Biochemist: The target is the transcriptional repressor MraZ from an unclassified Akkermansia: MLLLSGRRLELPTVKAYTREKFQQLIDKIEATPGYTEAQIDLFIGRLYANCVEAIINAQGKLLIPKQMCEHAQLSSSVRLAARRGYFELWEPSLYEEVSRRENANISDINQSYGIL

The starting minibinder is: METFTFIARGVTVRAEIENGRVKLIILSPDAKIQDVMAIASEFVDKYDTPVEVEFPDFYMDEGSDKPILPEVEQ

Modelled complex:
Amino acid sequence: MLLLSGRRLELPTVKAYTREKFQQLIDKIEATPGYTEAQIDLFIGRLYANCVEAIINAQGKLLIPKQMCEHAQLSSSVRLAARRGYFELWEPSLYEEVSRRENANISDINQSYGIL
Amino acid sequence: METFTFIARGVTVRAEIENGRVKLIILSPDAKIQDVMAIASEFVDKYDTPVEVEFPDFYMDEGSDKPILPEVEQ
């Protein structure tokens, strides 16, 4: 697993990629229009410099580095959110809050359609 | 709410689906994170929506916070 410190809707989280999915992210970035090859190479180099390879032990448990736990405020329990192409590791209260923020964004759009 | 229980990759999972929200509850105590993540990714693809996973087994690194400062002289 490759881990990155990140945010969603202003809340801190840890993003987790399999090596295969991280390579797919890199391939998408390399194909991004509107940037030079040099700009893309710089950005990809910075992604690799900021990622940490997380160890999965023999029991299939993921070890999260302490600095990333501090960033995302992780402690005794974690919520896992699966997204398209990656995973997020959340402190449970922050997960409830980001979910509430996501639902509020949907509700704003739904005021016009009334279908949700 | 739609709920059902299934086995995939040797993992027993309870799915709860409500109003376009998908939640997976991992019932196998020895489930490996790789298998859990693979199952969750399949549900992301099927329902085209984020999937919440309740997975009680998780590890934190308790590494030392103290820096090891180099000696000016050895």

Structural biologist: Every structure and binding effect discussed here is computed, not measured.

Biochemist: Would V53I+F55Y+Y59D be a step backward for this binder?

Structural biologist: Yes, predicted binding worsens. The binder's I53 keeps valine's packing and backbone hydrogen bond with target L80, and loop position 55 stays marginal. On a binder strand, though, Y59 lies against target K61 and L63 and bonds to the L62 backbone, whereas aspartate retains only K61. The binder's D61 also loses its backbone bond to target I64, so weakened strand pairing is a likely cause.

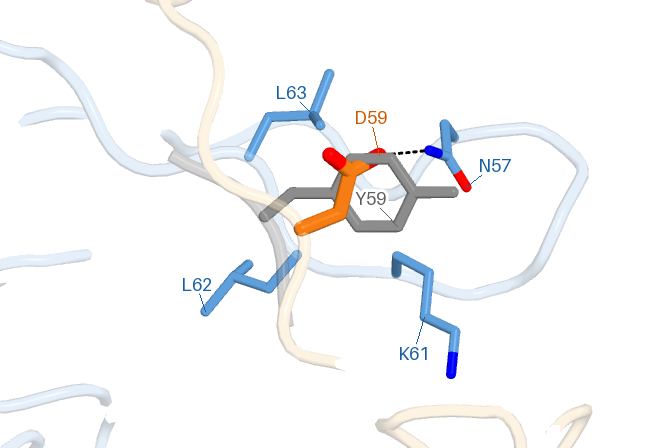
Y59D beside target K61, L62 and L63, with the old side chain gray, the new one orange and target residues blue. Here and below, any dashes link polar atoms that lie close in one sampled model; the text counts only contacts that most of the models share.

Biochemist: What does K32E+V51Y+E52D do to the binder's affinity?

Structural biologist: It lowers predicted affinity sharply, leaving no reliable bound structure. In the running best, K32 rests on target G60, V51 pairs with the target's A82 backbone, and E52 forms a salt bridge to target R79. Tyrosine may crowd that strand, or the shorter aspartate may reach poorly, but their effects can't be separated.

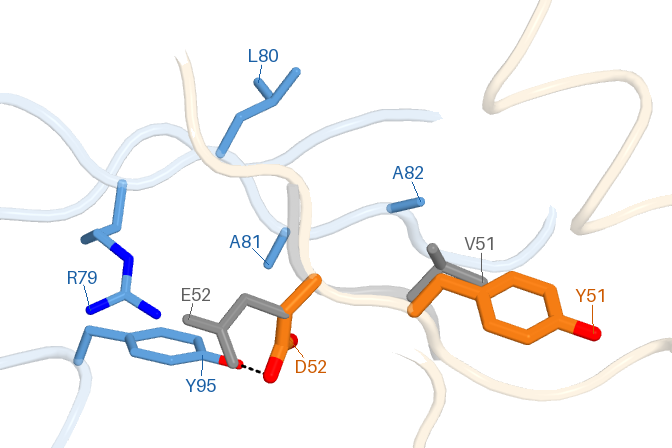
E52D and V51Y near target R79, A82 and Y95.

Biochemist: Is K32I+Y59S+G63E predicted to bind better, worse or the same as the running best?

Structural biologist: Worse. The binder's I32 still meets target G60, while E63 gives up glycine's faint touch on target K66. Serine at 59, like aspartate, keeps target K61 but loses L63 and the L62 backbone bond, suggesting that this position needs a larger side chain.

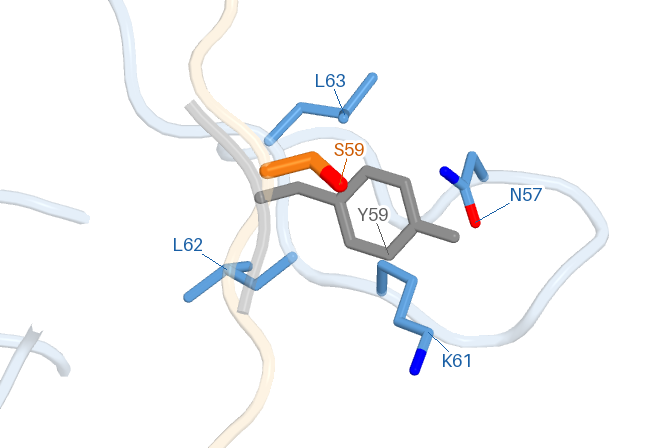
Y59S beside target K61, L62 and L63.

Biochemist: Tighter or looser predicted binding after S41D+D65E?

Structural biologist: Neither, really. On the binder's helix, S41 grazes target F87, and aspartate instead forms a salt bridge with target K21. Binder position 65 has no stable contact either way, and F58 loses its packing on target L62. An added ion pair need not bring a net gain, so the starting design stays.

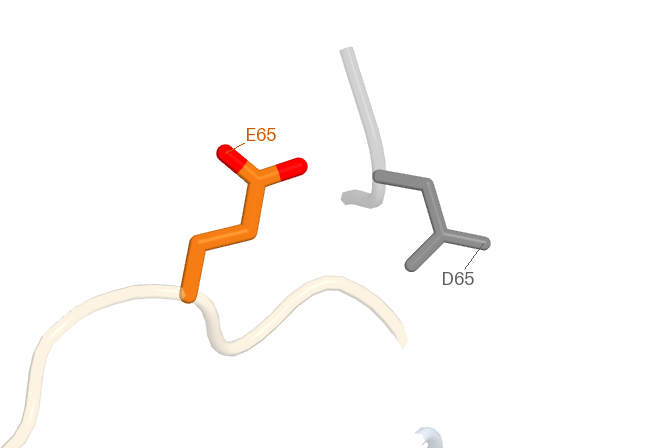
D65E, with the old binder overlaid on the new pose and no target residue close enough to draw.

Biochemist: Would R21W+Q34H+E52Q set the binder back?

Structural biologist: Yes, modelled binding weakens. Binder position 21 loses a glancing contact with target N103, and H34 drops glutamine's packing on target I56. Q52 lies against target R79 and Y95 but, being neutral, cannot form the salt bridge. Either of the last two losses could matter.

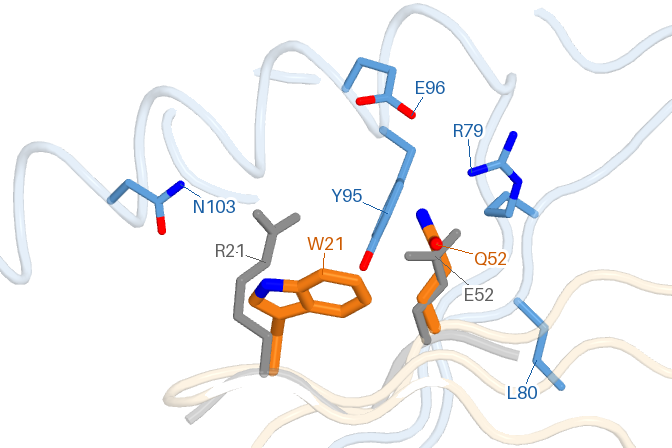
E52Q and R21W with target R79, Y95 and N103.

Biochemist: How does T3I+P50D+F55T affect affinity?

Structural biologist: It raises predicted affinity, making this the running best. In a binder loop, D50 keeps proline's packing on target R83 and adds a salt bridge to it. Neither I3 nor T55 holds a steady target contact. Matching the arginine's charge is the most plausible benefit, although no variant tests it alone.

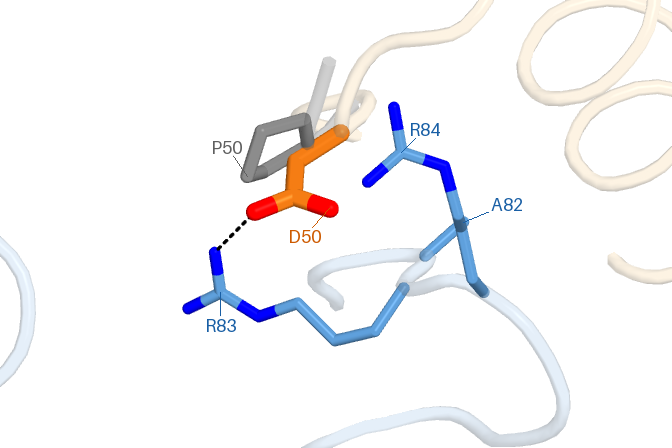
P50D beside target A82, R83 and R84.

Biochemist: Where does V53E+P67M+P70F stand against the running best?

Structural biologist: Far worse in predicted binding, and it docks differently. The binder's V53 packs against target L80 and bonds to its backbone; glutamate does neither, and a charge is a poor partner for leucine. The binder's loop prolines have no steady contacts, while in the new pose M67 reaches target V78 and F70 brushes K61, evidently without compensating.

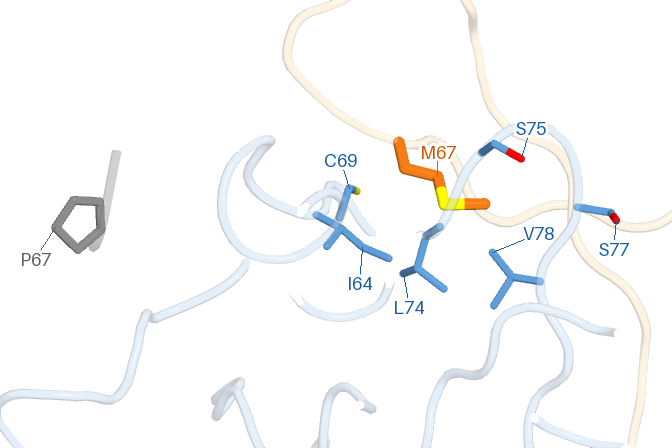
P67M near target L74 and V78, with the old binder overlaid on the new pose.

Biochemist: Tighter or looser after I33L+V51W+F58L?

Structural biologist: Much looser, by prediction, with no dependable pose. All three sit at the interface: the binder's I33 meets target I56 and G60, V51 pairs with target A82, and F58 packs against target V78. A large aromatic at 51 again accompanies a severe loss, but either leucine could contribute.

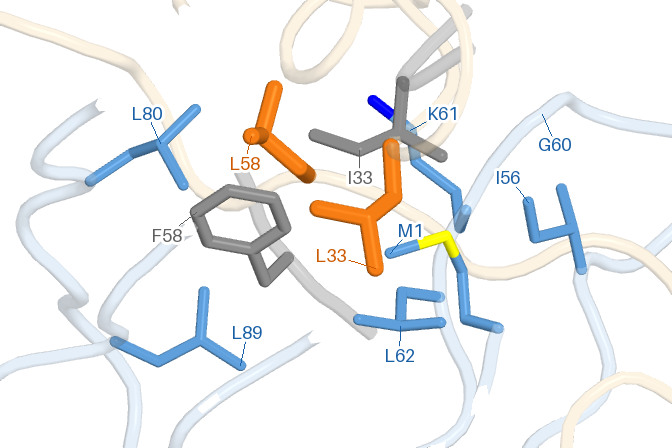
F58L and I33L overlaid on the earlier pose, near target I56, L62 and L80.

Biochemist: Would A31I+E73Q be a step backward?

Structural biologist: No, a predicted step forward, and both substitutions carry on. The binder's I31 only skims the target's Q59 to K61 loop, much as alanine does, and position 73 has no steady contact before or after. Elsewhere, binder Y59 gains a hydrogen bond to the target's S75 backbone. The substituted residues' own contacts don't explain the gain.

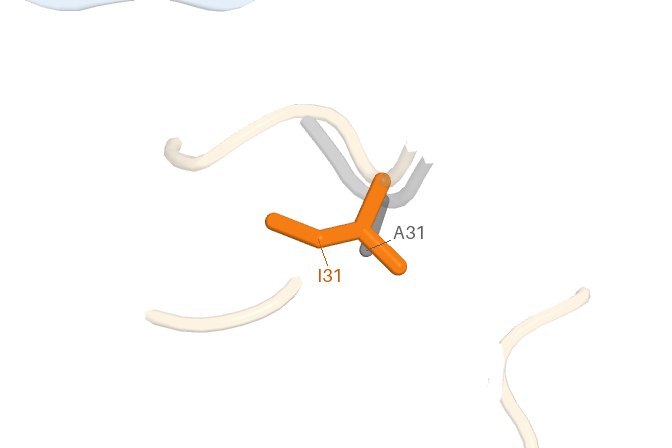
A31I, with no target residue close enough to draw.

Biochemist: What does V53P+F58Y do to affinity?

Structural biologist: Predicted affinity falls steeply, and no credible complex emerges. Proline lacks a backbone amide hydrogen, so it probably disrupts the pairing of binder V53 with target L80. Binder F58 now bonds to the target's L62 backbone and nestles among V78, L80 and L89, a greasy site that may also resist a hydroxyl.

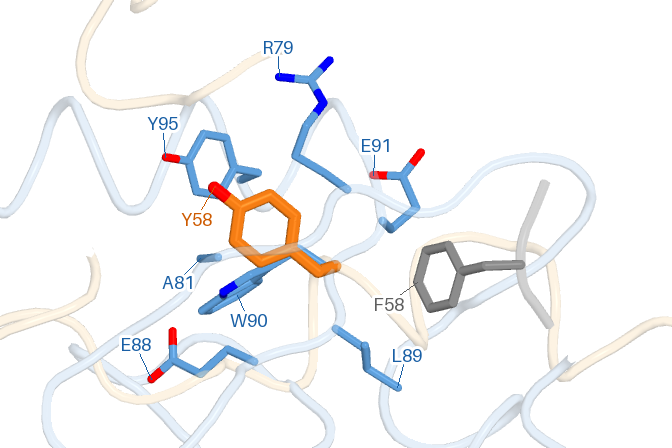
F58Y overlaid on the earlier pose, with target R79, L89 and Y95.

Biochemist: Is E52Y+E62K+S64A better, worse or the same?

Structural biologist: Much worse in the predictions, with a shifted pose. The binder's Y52 trades the salt bridge to target R79 for hydrogen bonds to target R83 and E102. K62 loses glutamate's backbone bond to target I64 and its packing on P65, while A64 adds only faint contacts. The new interactions apparently cannot replace the old anchors.

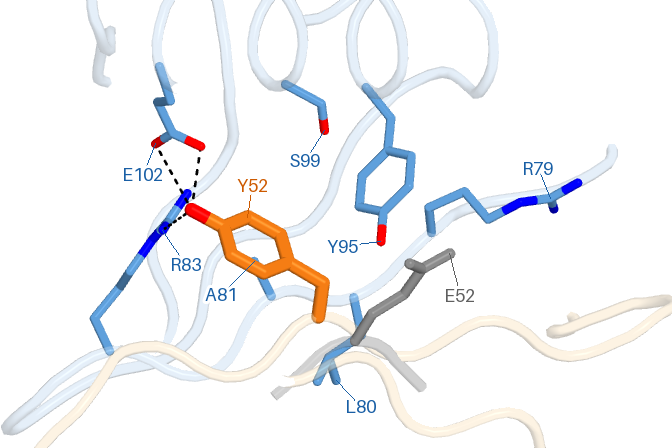
E52Y among target R79, R83, Y95 and E102.

Biochemist: Does the binder hold tighter or looser with D50P+M60G?

Structural biologist: Far looser in the model, and it shifts on the target. Restoring proline removes the salt bridge to target R83. The binder's M60 lies across target K61 and L63 and bonds to the L62 and I64 backbones; glycine keeps only the L62 bond. Earlier designs tolerate P50, so I suspect that glycine's flexibility and missing side chain add considerably to the damage.

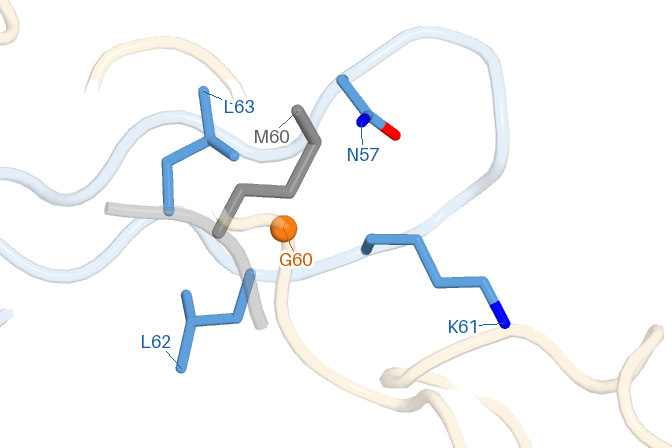
M60G beside target K61, L62 and L63.

Biochemist: Would I31A+I33A+E54W cost the binder ground?

Structural biologist: No, predicted binding improves, and this becomes the running best. Binder position 31 returns to alanine, still peripheral, and A33 preserves the packing on target I56 and the backbone bond to G60. Where binder E54 has no steady contact, tryptophan packs against target R79, and aromatic rings often suit arginine. Binder F58 also gains target L62, and Y59 gains C69 and L74, so the benefit may be spread around.

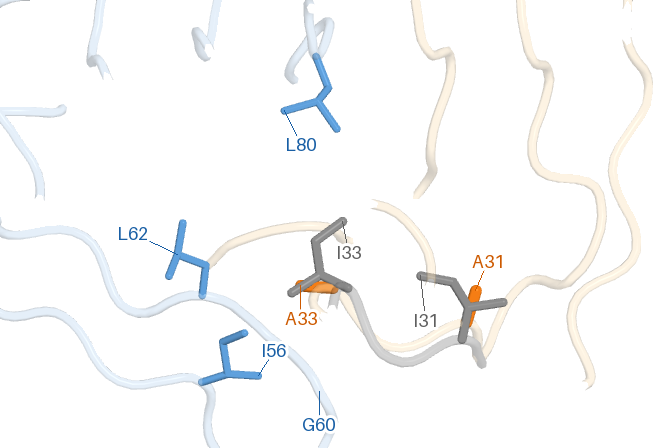
I33A and I31A near target I56, G60 and L62.

Biochemist: What happens to affinity with V51W+E52W+D61K?

Structural biologist: Predicted affinity drops heavily, with no trustworthy pose. The tryptophans add bulk to the binder strand that meets target A82 and R79, and remove E52's salt bridge. Binder D61 lies against target K66, so lysine there could bring repulsion. Any of these might be responsible.

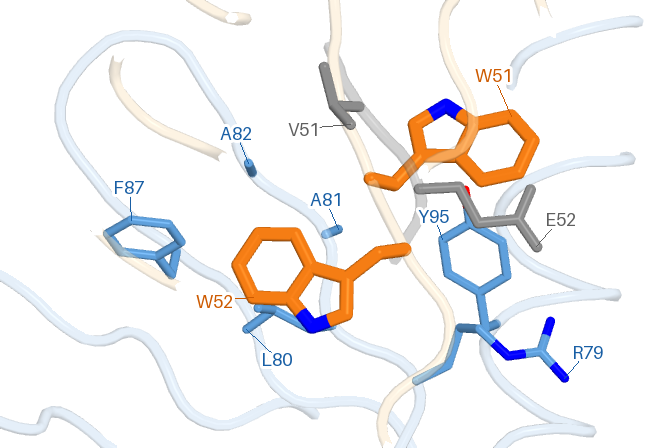
E52W and V51W overlaid on the earlier pose, near target R79, A82 and Y95.

Biochemist: How does Y59L+M60N compare with the running best?

Structural biologist: Predicted binding is worse, and the pose moves. The binder's L59 keeps target L62, I64 and V78 but loses tyrosine's reach to C69 and L74 and its hydrogen bond to S75. N60 loses the packing on target K61 and the I64 backbone bond. Being hydrophobic may not be enough at 59, though asparagine clouds the comparison.

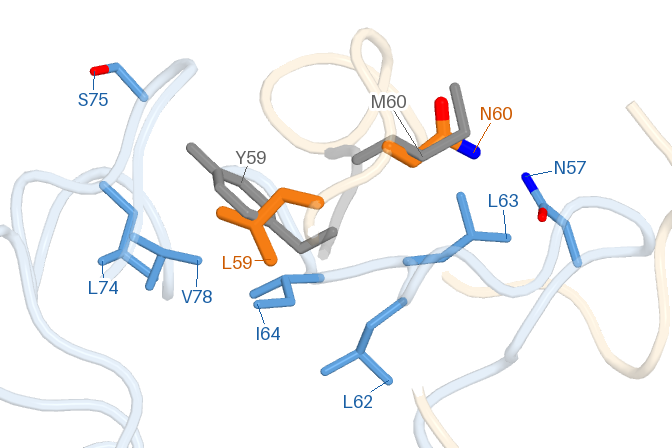
Y59L and M60N with target L62, I64, L74 and S75.

Biochemist: Tighter or looser after Q34I+M37R+T55V?

Structural biologist: Predicted to be far looser, with no convincing placement. On the binder's helix, Q34 contacts target I56, and M37 packs against target M1 and F87; the loop residue T55 hardly engages. Arginine's charge on that nonpolar patch is the likeliest problem, but it isn't tested alone.

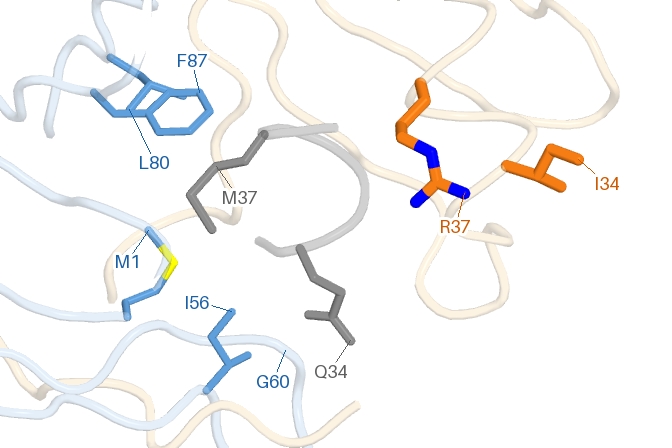
M37R and Q34I overlaid on the earlier pose, near target M1, I56 and F87.

Biochemist: Would F58L+Y59K+E62K be a step backward?

Structural biologist: Yes, a large predicted one, with a displaced pose. The binder's L58 keeps only target V78, losing L62, L80 and L89. K59 leaves tyrosine's hydrophobic site for target K61, and K62 exchanges its I64 backbone bond for contacts with target S75 and S76. Losing both aromatic anchors probably unseats this segment.

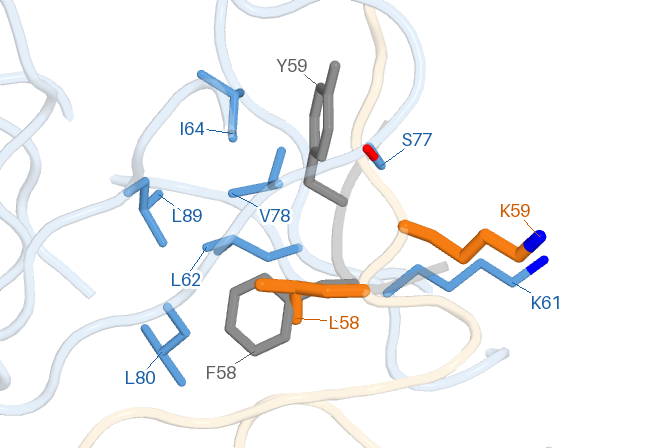
Y59K and F58L with target K61, L62, V78 and L89.

Biochemist: Which design comes out best overall?

Structural biologist: The one carrying T3I+I33A+P50D+E54W+F55T+E73Q, which has a confidently modelled interface and is predicted to bind far better than the start: MEIFTFIARGVTVRAEIENGRVKLIILSPDAKAQDVMAIASEFVDKYDTDVEVWTPDFYMDEGSDKPILPEVQQ

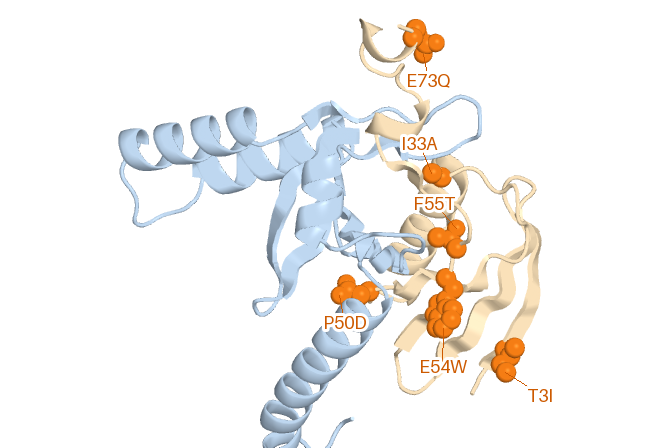
The final complex, with the target pale blue, the binder pale orange and side chains that differ from the start as orange spheres.

Biochemist: What does this target want from a binder?

Structural biologist: The predictions favor backbone pairing along two stretches: binder V51 and V53 with target A82 and L80, and binder F58, M60 and E62 with target L62 and I64. They favor valine at 51 and 53, phenylalanine at 58 and tyrosine at 59 against the hydrophobic surface around target L62 and V78, and methionine at 37 and 60. Acidic binder residues at 48, 50 and 52 match target R84, R83 and R79, with W54 also covering R79. Alanine suffices at 33, beside target I56 and G60.

They disfavor large aromatics at binder positions 51 and 52, charge or proline at 53, small or charged residues at 59, glycine at 60, arginine at 37 and lysine at 62. Since the substitutions come in groups, each of these preferences remains an inference.